# Tuning a nanobody against a bacterial HIT family protein

The target is a bacterial protein of the histidine triad (HIT) family, possibly a single domain of it. The binder is a nanobody of 126 residues.

Target sequence: MKTFGNFDPRSIVAEDDLFTLIWDKYPVSPGHLLIVVKRPVARFQELTDNERSRLMHWMAWSTDHLYSTLQPKPDGINFGLNDGEAAGQTVGQLHFHMIPRYRGDAPDPRGGVRFVLPERARYW

Starting nanobody: QVQLVESGGGLVQAGDSLRLSCAASGRTFSNVDSGWFRQALGKEREFVAVIDWEDGSTYYTDSVKGRFTISRDNAKNTVYLQMNSLKPEDTAVYYCARGQPIFDLEDVNELQFFYWGQGTQVTVSS

Computed backbone of the complex, before any changes:
């Protein structure tokens, strides 16, 4: 499973000593953001306590950033991580997805992240 | 907050020229690509032109190539669309947009743009 390699500097939104935030190269929505760990680790359980704490910080920062800077403003956000090949992980460097949502961007947004298994997602 | 404001739209005759301007106010990212989209009545919004923030490379949809020119003035934080040889088919609301860097300028997608203006009407009569 490949890592991200070198980031294009143009795509970097923010970074610190543990994480780099980048625009997703293949966004599913305007402002689709990735929070990428700098260490070459693939799985969530490989993160240190410090890294997990910092990931939470960046999730909060990204939420505020997306709501305050994008125009039109998002109406919601899906948060997600594909941990392991069975969950659809295709890049072997841990990255957390921030996917802004806009009213009307789907005909029926109910279920949200449940649609990773579309035939089982509905509970209504 | 970033605001994009289009200006320069109006009613013109076929064959005329117009220059659209898009001024950005507020904090702007230096590493965003700029583009123009348009939406004719009853149609989906479509890509018109894009300019790379770094090297100024441009790409145009086929129907405007050779007639439209996108340009920028970084000192004024403004992007322009020079529209020459206008046709009735160019009638639309024109939107400026800014977004993430686009590495394949031949594969421009509106999902890559996350700052949008309110639009300016261009009407070309025959």
């Amino acid at each position: 499973m490949k890592t991200f390699g070198n980031f294009d500097p143009r795509s970097i939104v923010a970074e610190d000593d543990l994480f780099t935030l980048i625009w997703d190269k293949y966004p599913v929505s305007p402002g689709h953001l990735l929070i990428v760990v700098k260490r070459p680790v693939a799985r969530f359980q490989e993160l240190t306590d410090n890294e997990r704490s910092r990931l939470m910080h960046w999730m909060a920062w990204s939420t505020d950033h997306l709501y305050s800077t994008l125009q039109p403003k998002p109406d919601g956000i899906n948060f997600g991580l594909n941990d392991g090949e069975a969950a659809g992980q295709t890049v072997g460097q841990l990255h957390f997805h921030m996917i802004p949502r806009y009213r009307g961007d789907a005909p029926d947004p109910r279920g949200g992240v449940r649609f990773v298994l579309p035939e089982r997602a509905r509970y209504w | 907050q970033v605001q994009l404001v289009e200006s320069g739209g109006g009613l013109v005759q076929a064959g005329d020229s117009l220059r659209l301007s898009c001024a950005a106010s507020g904090r702007t990212f230096s590493n965003v690509d700029s583009g123009w989209f348009r939406q004719a009545l009853g149609k989906e919004r479509e890509f018109v032109a894009v300019i790379d923030w770094e090297d100024g490379s441009t790409y145009y949809t086929d129907s405007v190539k050779g007639r439209f020119t996108i340009s920028r003035d970084n000192a004024k934080n403004t992007v322009y669309l020079q529209m020459n040889s206008l046709k009735p088919e160019d009638t639309a609301v024109y939107y400026c947009a800014r977004g993430q860097p686009i590495f394949d300028l031949e594969d421009v997608n509106e999902l890559q743009f996350f700052y949008w203006g309110q639009g300016t009407q261009v009407t070309v009569s025959s």

The site comprises the target's helical R10 and S11, strand residue W23, the loop from D24 to G31, and a helix end leading into L70–K73. The nanobody meets it mainly through CDR3. Numbering runs sequentially along each chain rather than by an antibody scheme.

All structures and binding effects here are computed, not measured. Each candidate is made from and compared with the parent sequence, the best design up to that point.

## 1. F29→T + F103→E

F29, in CDR1, rests against target H65, while F103, in CDR3, lies against target D8 and R10. This variant is predicted to bind better and becomes the parent sequence. T29 makes no steady contact, and E103 packs against target K25 and forms a salt bridge with it. The charge pair is a plausible benefit, but neither replacement can be credited separately.

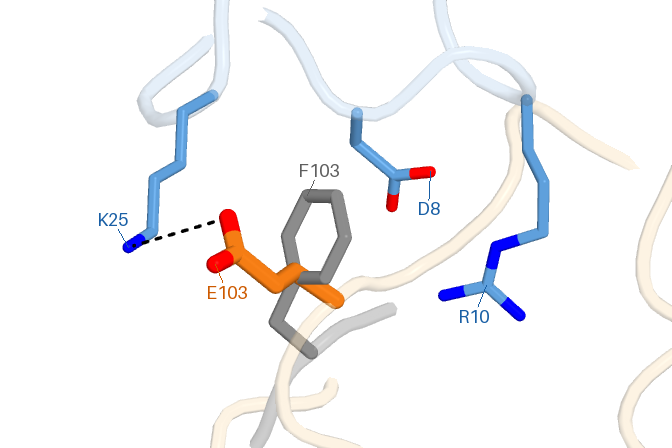
F103→E is shown with target D8, R10 and K25, with the old side chain gray, the new one orange and target residues blue. Dashes in these pictures mark polar contacts in a single prediction; the discussion ignores those that don't recur across predictions.

## 2. N31→E

The binder is altered at N31, a CDR1 residue that only grazes target R10. Its predicted grip stays much as it was, and the parent sequence is kept. E31 also just brushes R10, so the added charge apparently finds no useful partner.

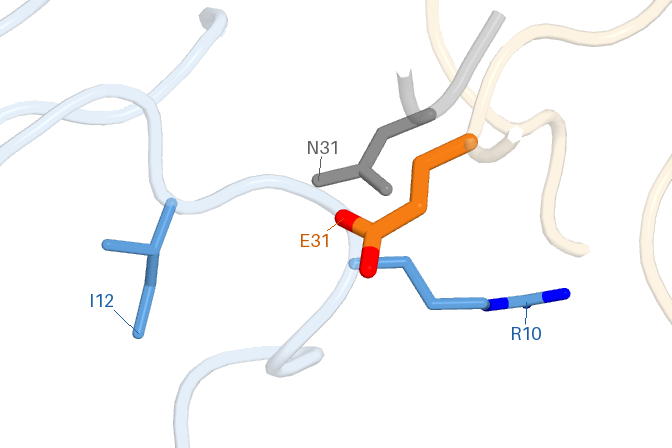
N31→E is shown with target R10 and I12.

## 3. Q100→Y

Q100, in CDR3, packs against target W23 and hydrogen-bonds to the backbone of target D24. The computed effect of tyrosine is severely detrimental, and it is discarded. No reliable binding pose emerges. A rigid ring probably cannot reproduce the fit and hydrogen bond of glutamine's slender amide.

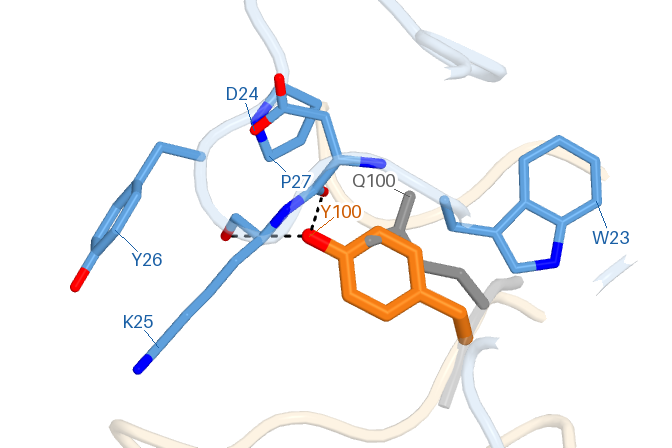
Q100→Y is shown with target W23, D24, K25, Y26 and P27.

## 4. E103→Y

E103 holds the salt bridge to target K25. The binder bearing Y103 is predicted to engage the target about as tightly as the parent sequence, which is retained. Tyrosine still packs against K25, and binder P101 gains contact with target S11. Packing may compensate for the lost charge pair.

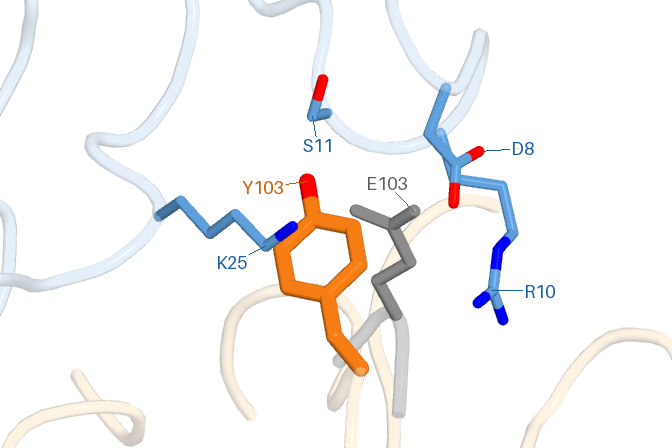
E103→Y is shown with target D8, R10, S11 and K25.

## 5. F113→N

F113, in CDR3, makes only glancing contact with target P30. The F113→N variant is predicted to bind far worse and is dropped. It cannot be placed on the target with confidence. So faint a contact does not explain the loss; the ring may instead support the shape of CDR3.

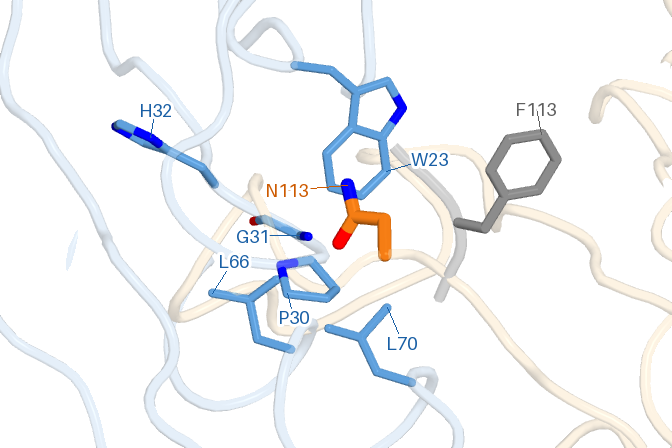
F113→N, laid onto the earlier design's pose, is shown with target W23, P30, G31, H32, L66 and L70.

## 6. I102→F

Phenylalanine replaces I102, a CDR3 residue that scarcely reaches target R10. The modelled grip is essentially unchanged, so isoleucine stays. F102 is similarly peripheral, although binder F114 picks up contact with target G31. The larger side chain seems to have little to pack against.

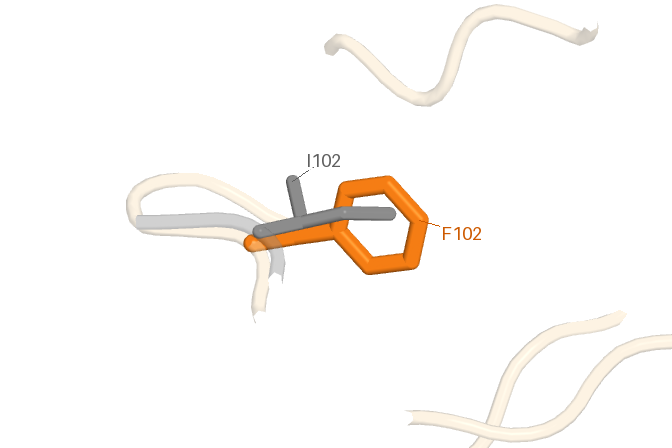
I102→F is shown with no target residue close enough to draw.

## 7. F114→S

F114, in CDR3, packs against target W23 and L70, and its backbone hydrogen-bonds to that of target Q71. The predicted effect of serine is detrimental, and it is not adopted. S114 keeps the backbone bond and adds a hydrogen bond to the backbone of target G31, but the packing disappears. A polar contact appears to be poor compensation for uncovering this hydrophobic patch.

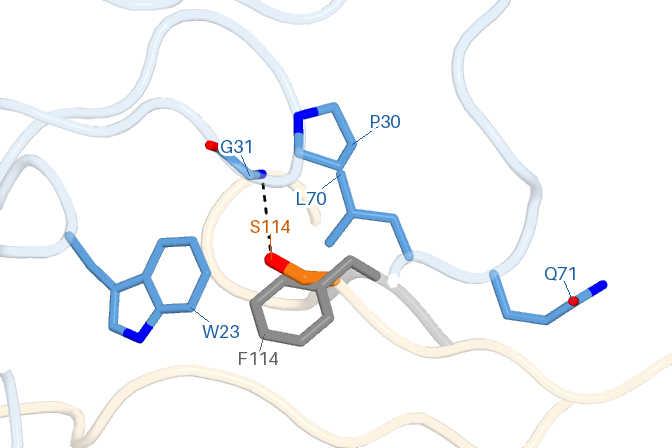
F114→S is shown with target W23, P30, G31, L70 and Q71.

## 8. E54→S

E54, in CDR2, lies against target R10, though in this parent sequence it forms no salt bridge. The binder bearing S54 is expected to engage the target more tightly and becomes the new parent sequence.

Serine hardly contacts R10. Elsewhere, binder V2 gains a backbone hydrogen bond to target Q71, and binder T29 and F114 pack against target T69 and G31, respectively. F114 loses its backbone bond to Q71. The smaller residue may let the nanobody settle differently, but the local contacts do not explain the gain.

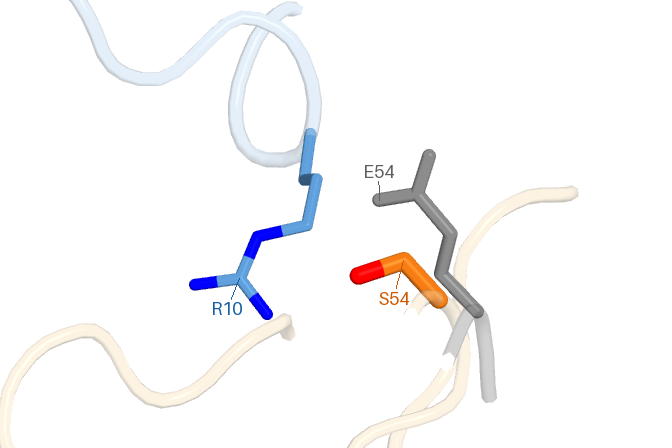
E54→S is shown with target R10.

## 9. Q100→H + L111→H

Q100 contacts target W23 and the D24 backbone, while L111, also in CDR3, packs against target P27, V28 and P30. The double variant is predicted to bind far worse and is rejected. No dependable pose is found. Histidine may suit neither glutamine's niche nor leucine's nonpolar surroundings, but their contributions cannot be separated.

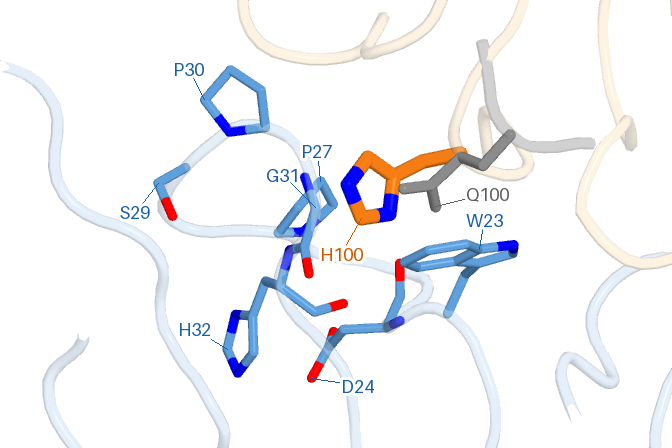
Q100→H is shown with target W23, D24, P27, S29, P30, G31 and H32.

## 10. Y115→F

Y115, at the end of CDR3, hydrogen-bonds to the backbone of target T69 and packs against target Q71. Removing its hydroxyl loosens the predicted grip, so the parent sequence stands. F115 retains the packing but not the hydrogen bond, suggesting that a polar group matters here. Binder S54 gains a hydrogen bond to target R10, while the V2, T29 and F114 contacts gained in candidate 8 vanish.

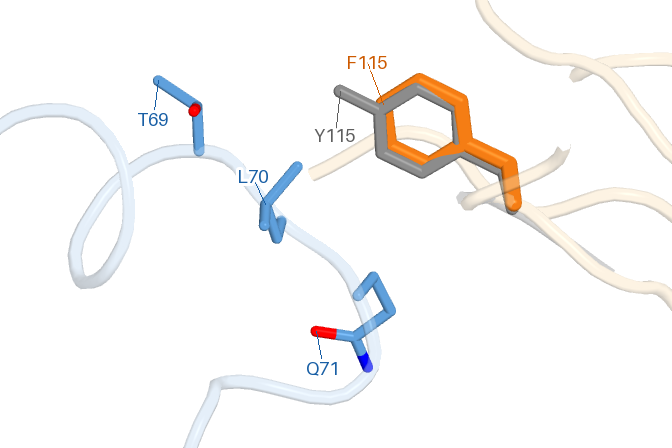
Y115→F is shown with target T69, L70 and Q71.

## 11. E103→H

E103 pairs with target K25 but also sits near the like charge of target D8. The computed effect of histidine is unfavorable, and glutamate is kept. H103 hydrogen-bonds to target D8 and S11 and packs against D8 and K25, but the salt bridge is gone, as is binder Y115's bond to target T69. These losses may outweigh the new bonds, although tyrosine managed without the salt bridge in an earlier parent sequence.

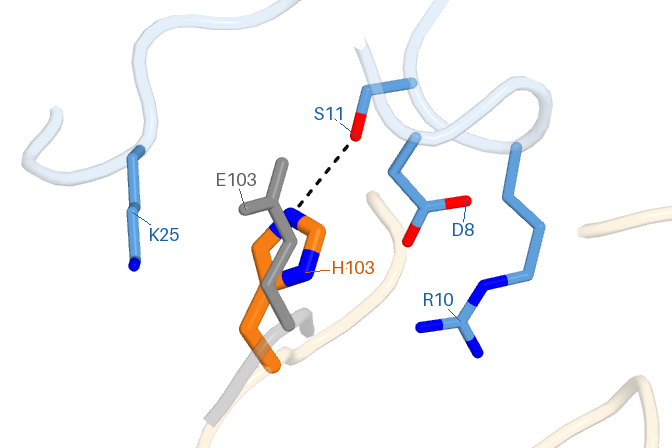
E103→H is shown with target D8, R10, S11 and K25.

## 12. P101→D

P101, in CDR3, packs against target R10. The binder bearing D101 is predicted to engage the target less tightly than the parent sequence and is set aside. Aspartate forms a salt bridge with R10 but comes close to negatively charged target D8. Repulsion, along with the loss of proline's backbone rigidity, may cost more than the bridge provides.

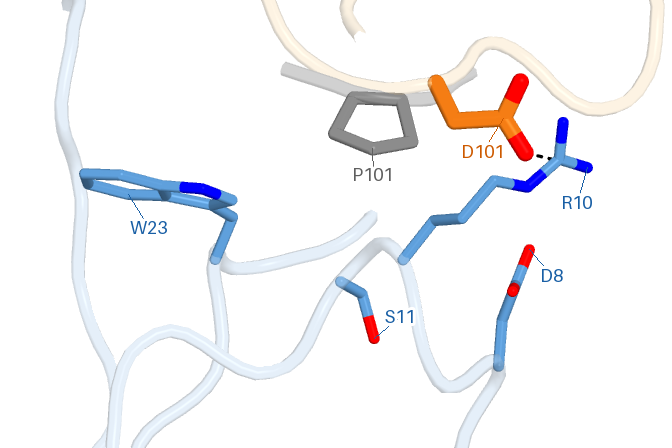
P101→D is shown with target D8, R10, S11 and W23.

## 13. P101→D + Y115→F

This candidate replaces both P101, beside target R10, and Y115, which contacts target T69 and Q71. It is predicted to bind far worse and is not carried forward. Its pose is too uncertain to assign contacts. Each replacement is unfavorable alone, and together they probably weaken separate parts of the interface.

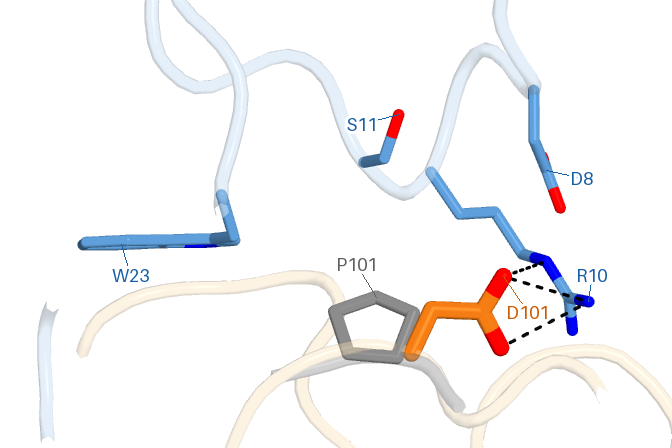
P101→D, as part of the double replacement, is shown with target D8, R10, S11 and W23.

## 14. E103→S

Serine replaces E103, which lies between target K25 and D8. The modelled grip is loosened, and the parent sequence remains. S103 barely reaches K25, and binder Y115 again loses its bond to target T69. Serine appears too short to offer either glutamate's charge pair or tyrosine's packing.

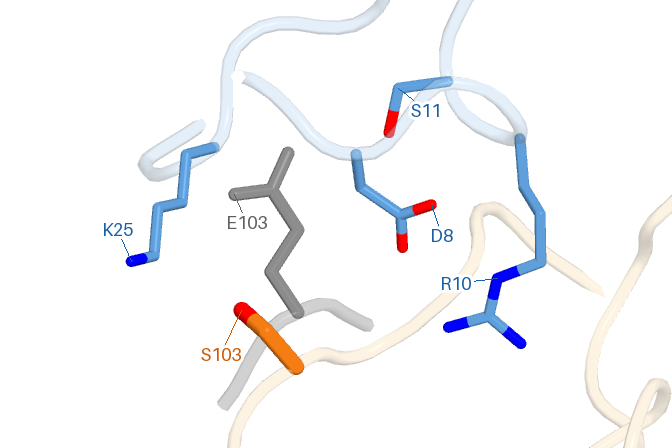
E103→S is shown with target D8, R10, S11 and K25.

## 15. E106→D

E106, in CDR3, has no persistent contact with the target. The predicted effect of aspartate is about neutral, and it is not taken up. D106 likewise makes no steady contact, as might be expected when a side chain off the interface is shortened without changing its charge.

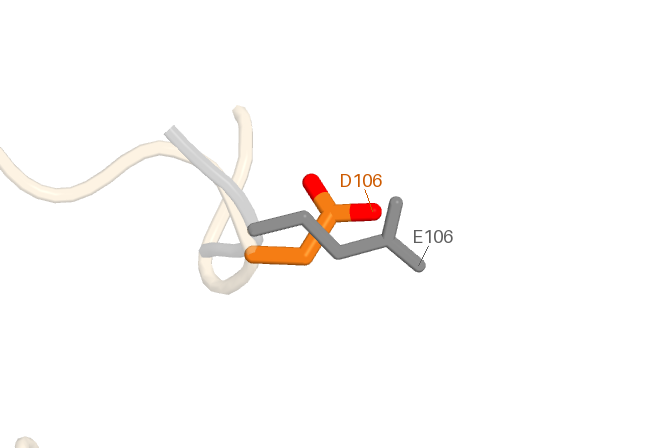
E106→D is shown with no target residue near enough to draw.

## 16. Y115→N

Y115 hydrogen-bonds to the target T69 backbone and rests against target Q71. The binder bearing N115 is predicted to engage the target more tightly than the parent sequence and replaces it.

N115 hydrogen-bonds to the Q71 backbone, as do the backbones of binder F114 and W116. Binder S54 bonds to target R10, and E103 is no longer close to target D8, while the V2 and T29 contacts are lost. These surrounding shifts also occur with the unfavorable P101→D, so they cannot alone explain the gain. The likelier lesson is that position 115 benefits from a hydrogen-bonding side chain, which phenylalanine lacks, and needs no ring.

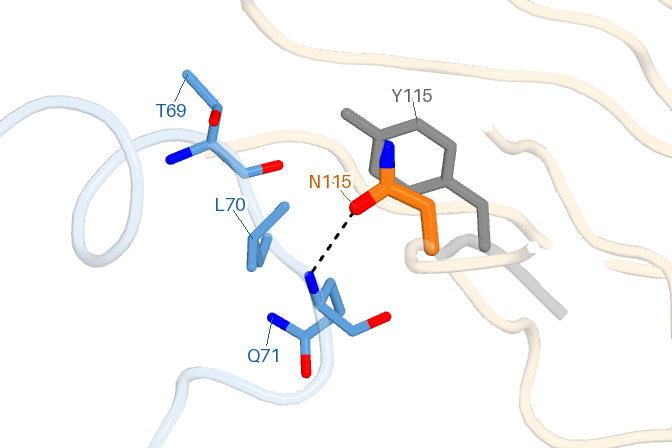
Y115→N is shown with target T69, L70 and Q71.

## What the target asks of a binder

The best design carries F29→T + E54→S + F103→E + Y115→N. It is predicted to bind far better than the starting nanobody, with moderate confidence in the modelled interface.

Final nanobody: QVQLVESGGGLVQAGDSLRLSCAASGRTTSNVDSGWFRQALGKEREFVAVIDWSDGSTYYTDSVKGRFTISRDNAKNTVYLQMNSLKPEDTAVYYCARGQPIEDLEDVNELQFFNWGQGTQVTVSS

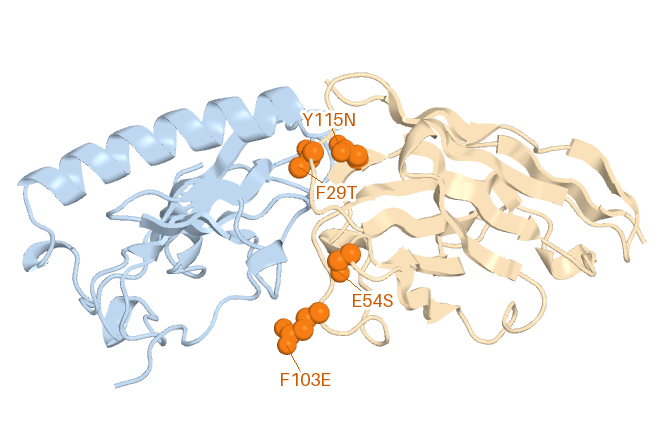
The final complex is shown with the target pale blue, the binder pale orange and side chains that differ from the start as orange spheres.

The predictions favor an interface carried by CDR3. Glutamine at 100 fits against target W23 and the D24 backbone, while a large hydrophobic residue at 114 covers target W23, P30, G31 and L70. L111 and Q112 lie along the target's P27–P30 loop, and F113 is worth keeping despite its faint contact. A compact hydrogen-bonding residue at 115 joins the backbones of 114 and 116 in holding target Q71.

Around target R10, the predictions favor proline at 101 and small, polar serine at 54, alongside the unchanged D52 salt bridge and W53 packing. Position 103 does best with glutamate or tyrosine reaching target K25. The replacements tested at 31, 102 and 106 make little difference.

The choices to avoid, on these predictions, are a bulky ring at 100, small polar residues at 113 or 114, phenylalanine at 115, histidine or serine at 103, and aspartate at 101, where target D8 lies close by.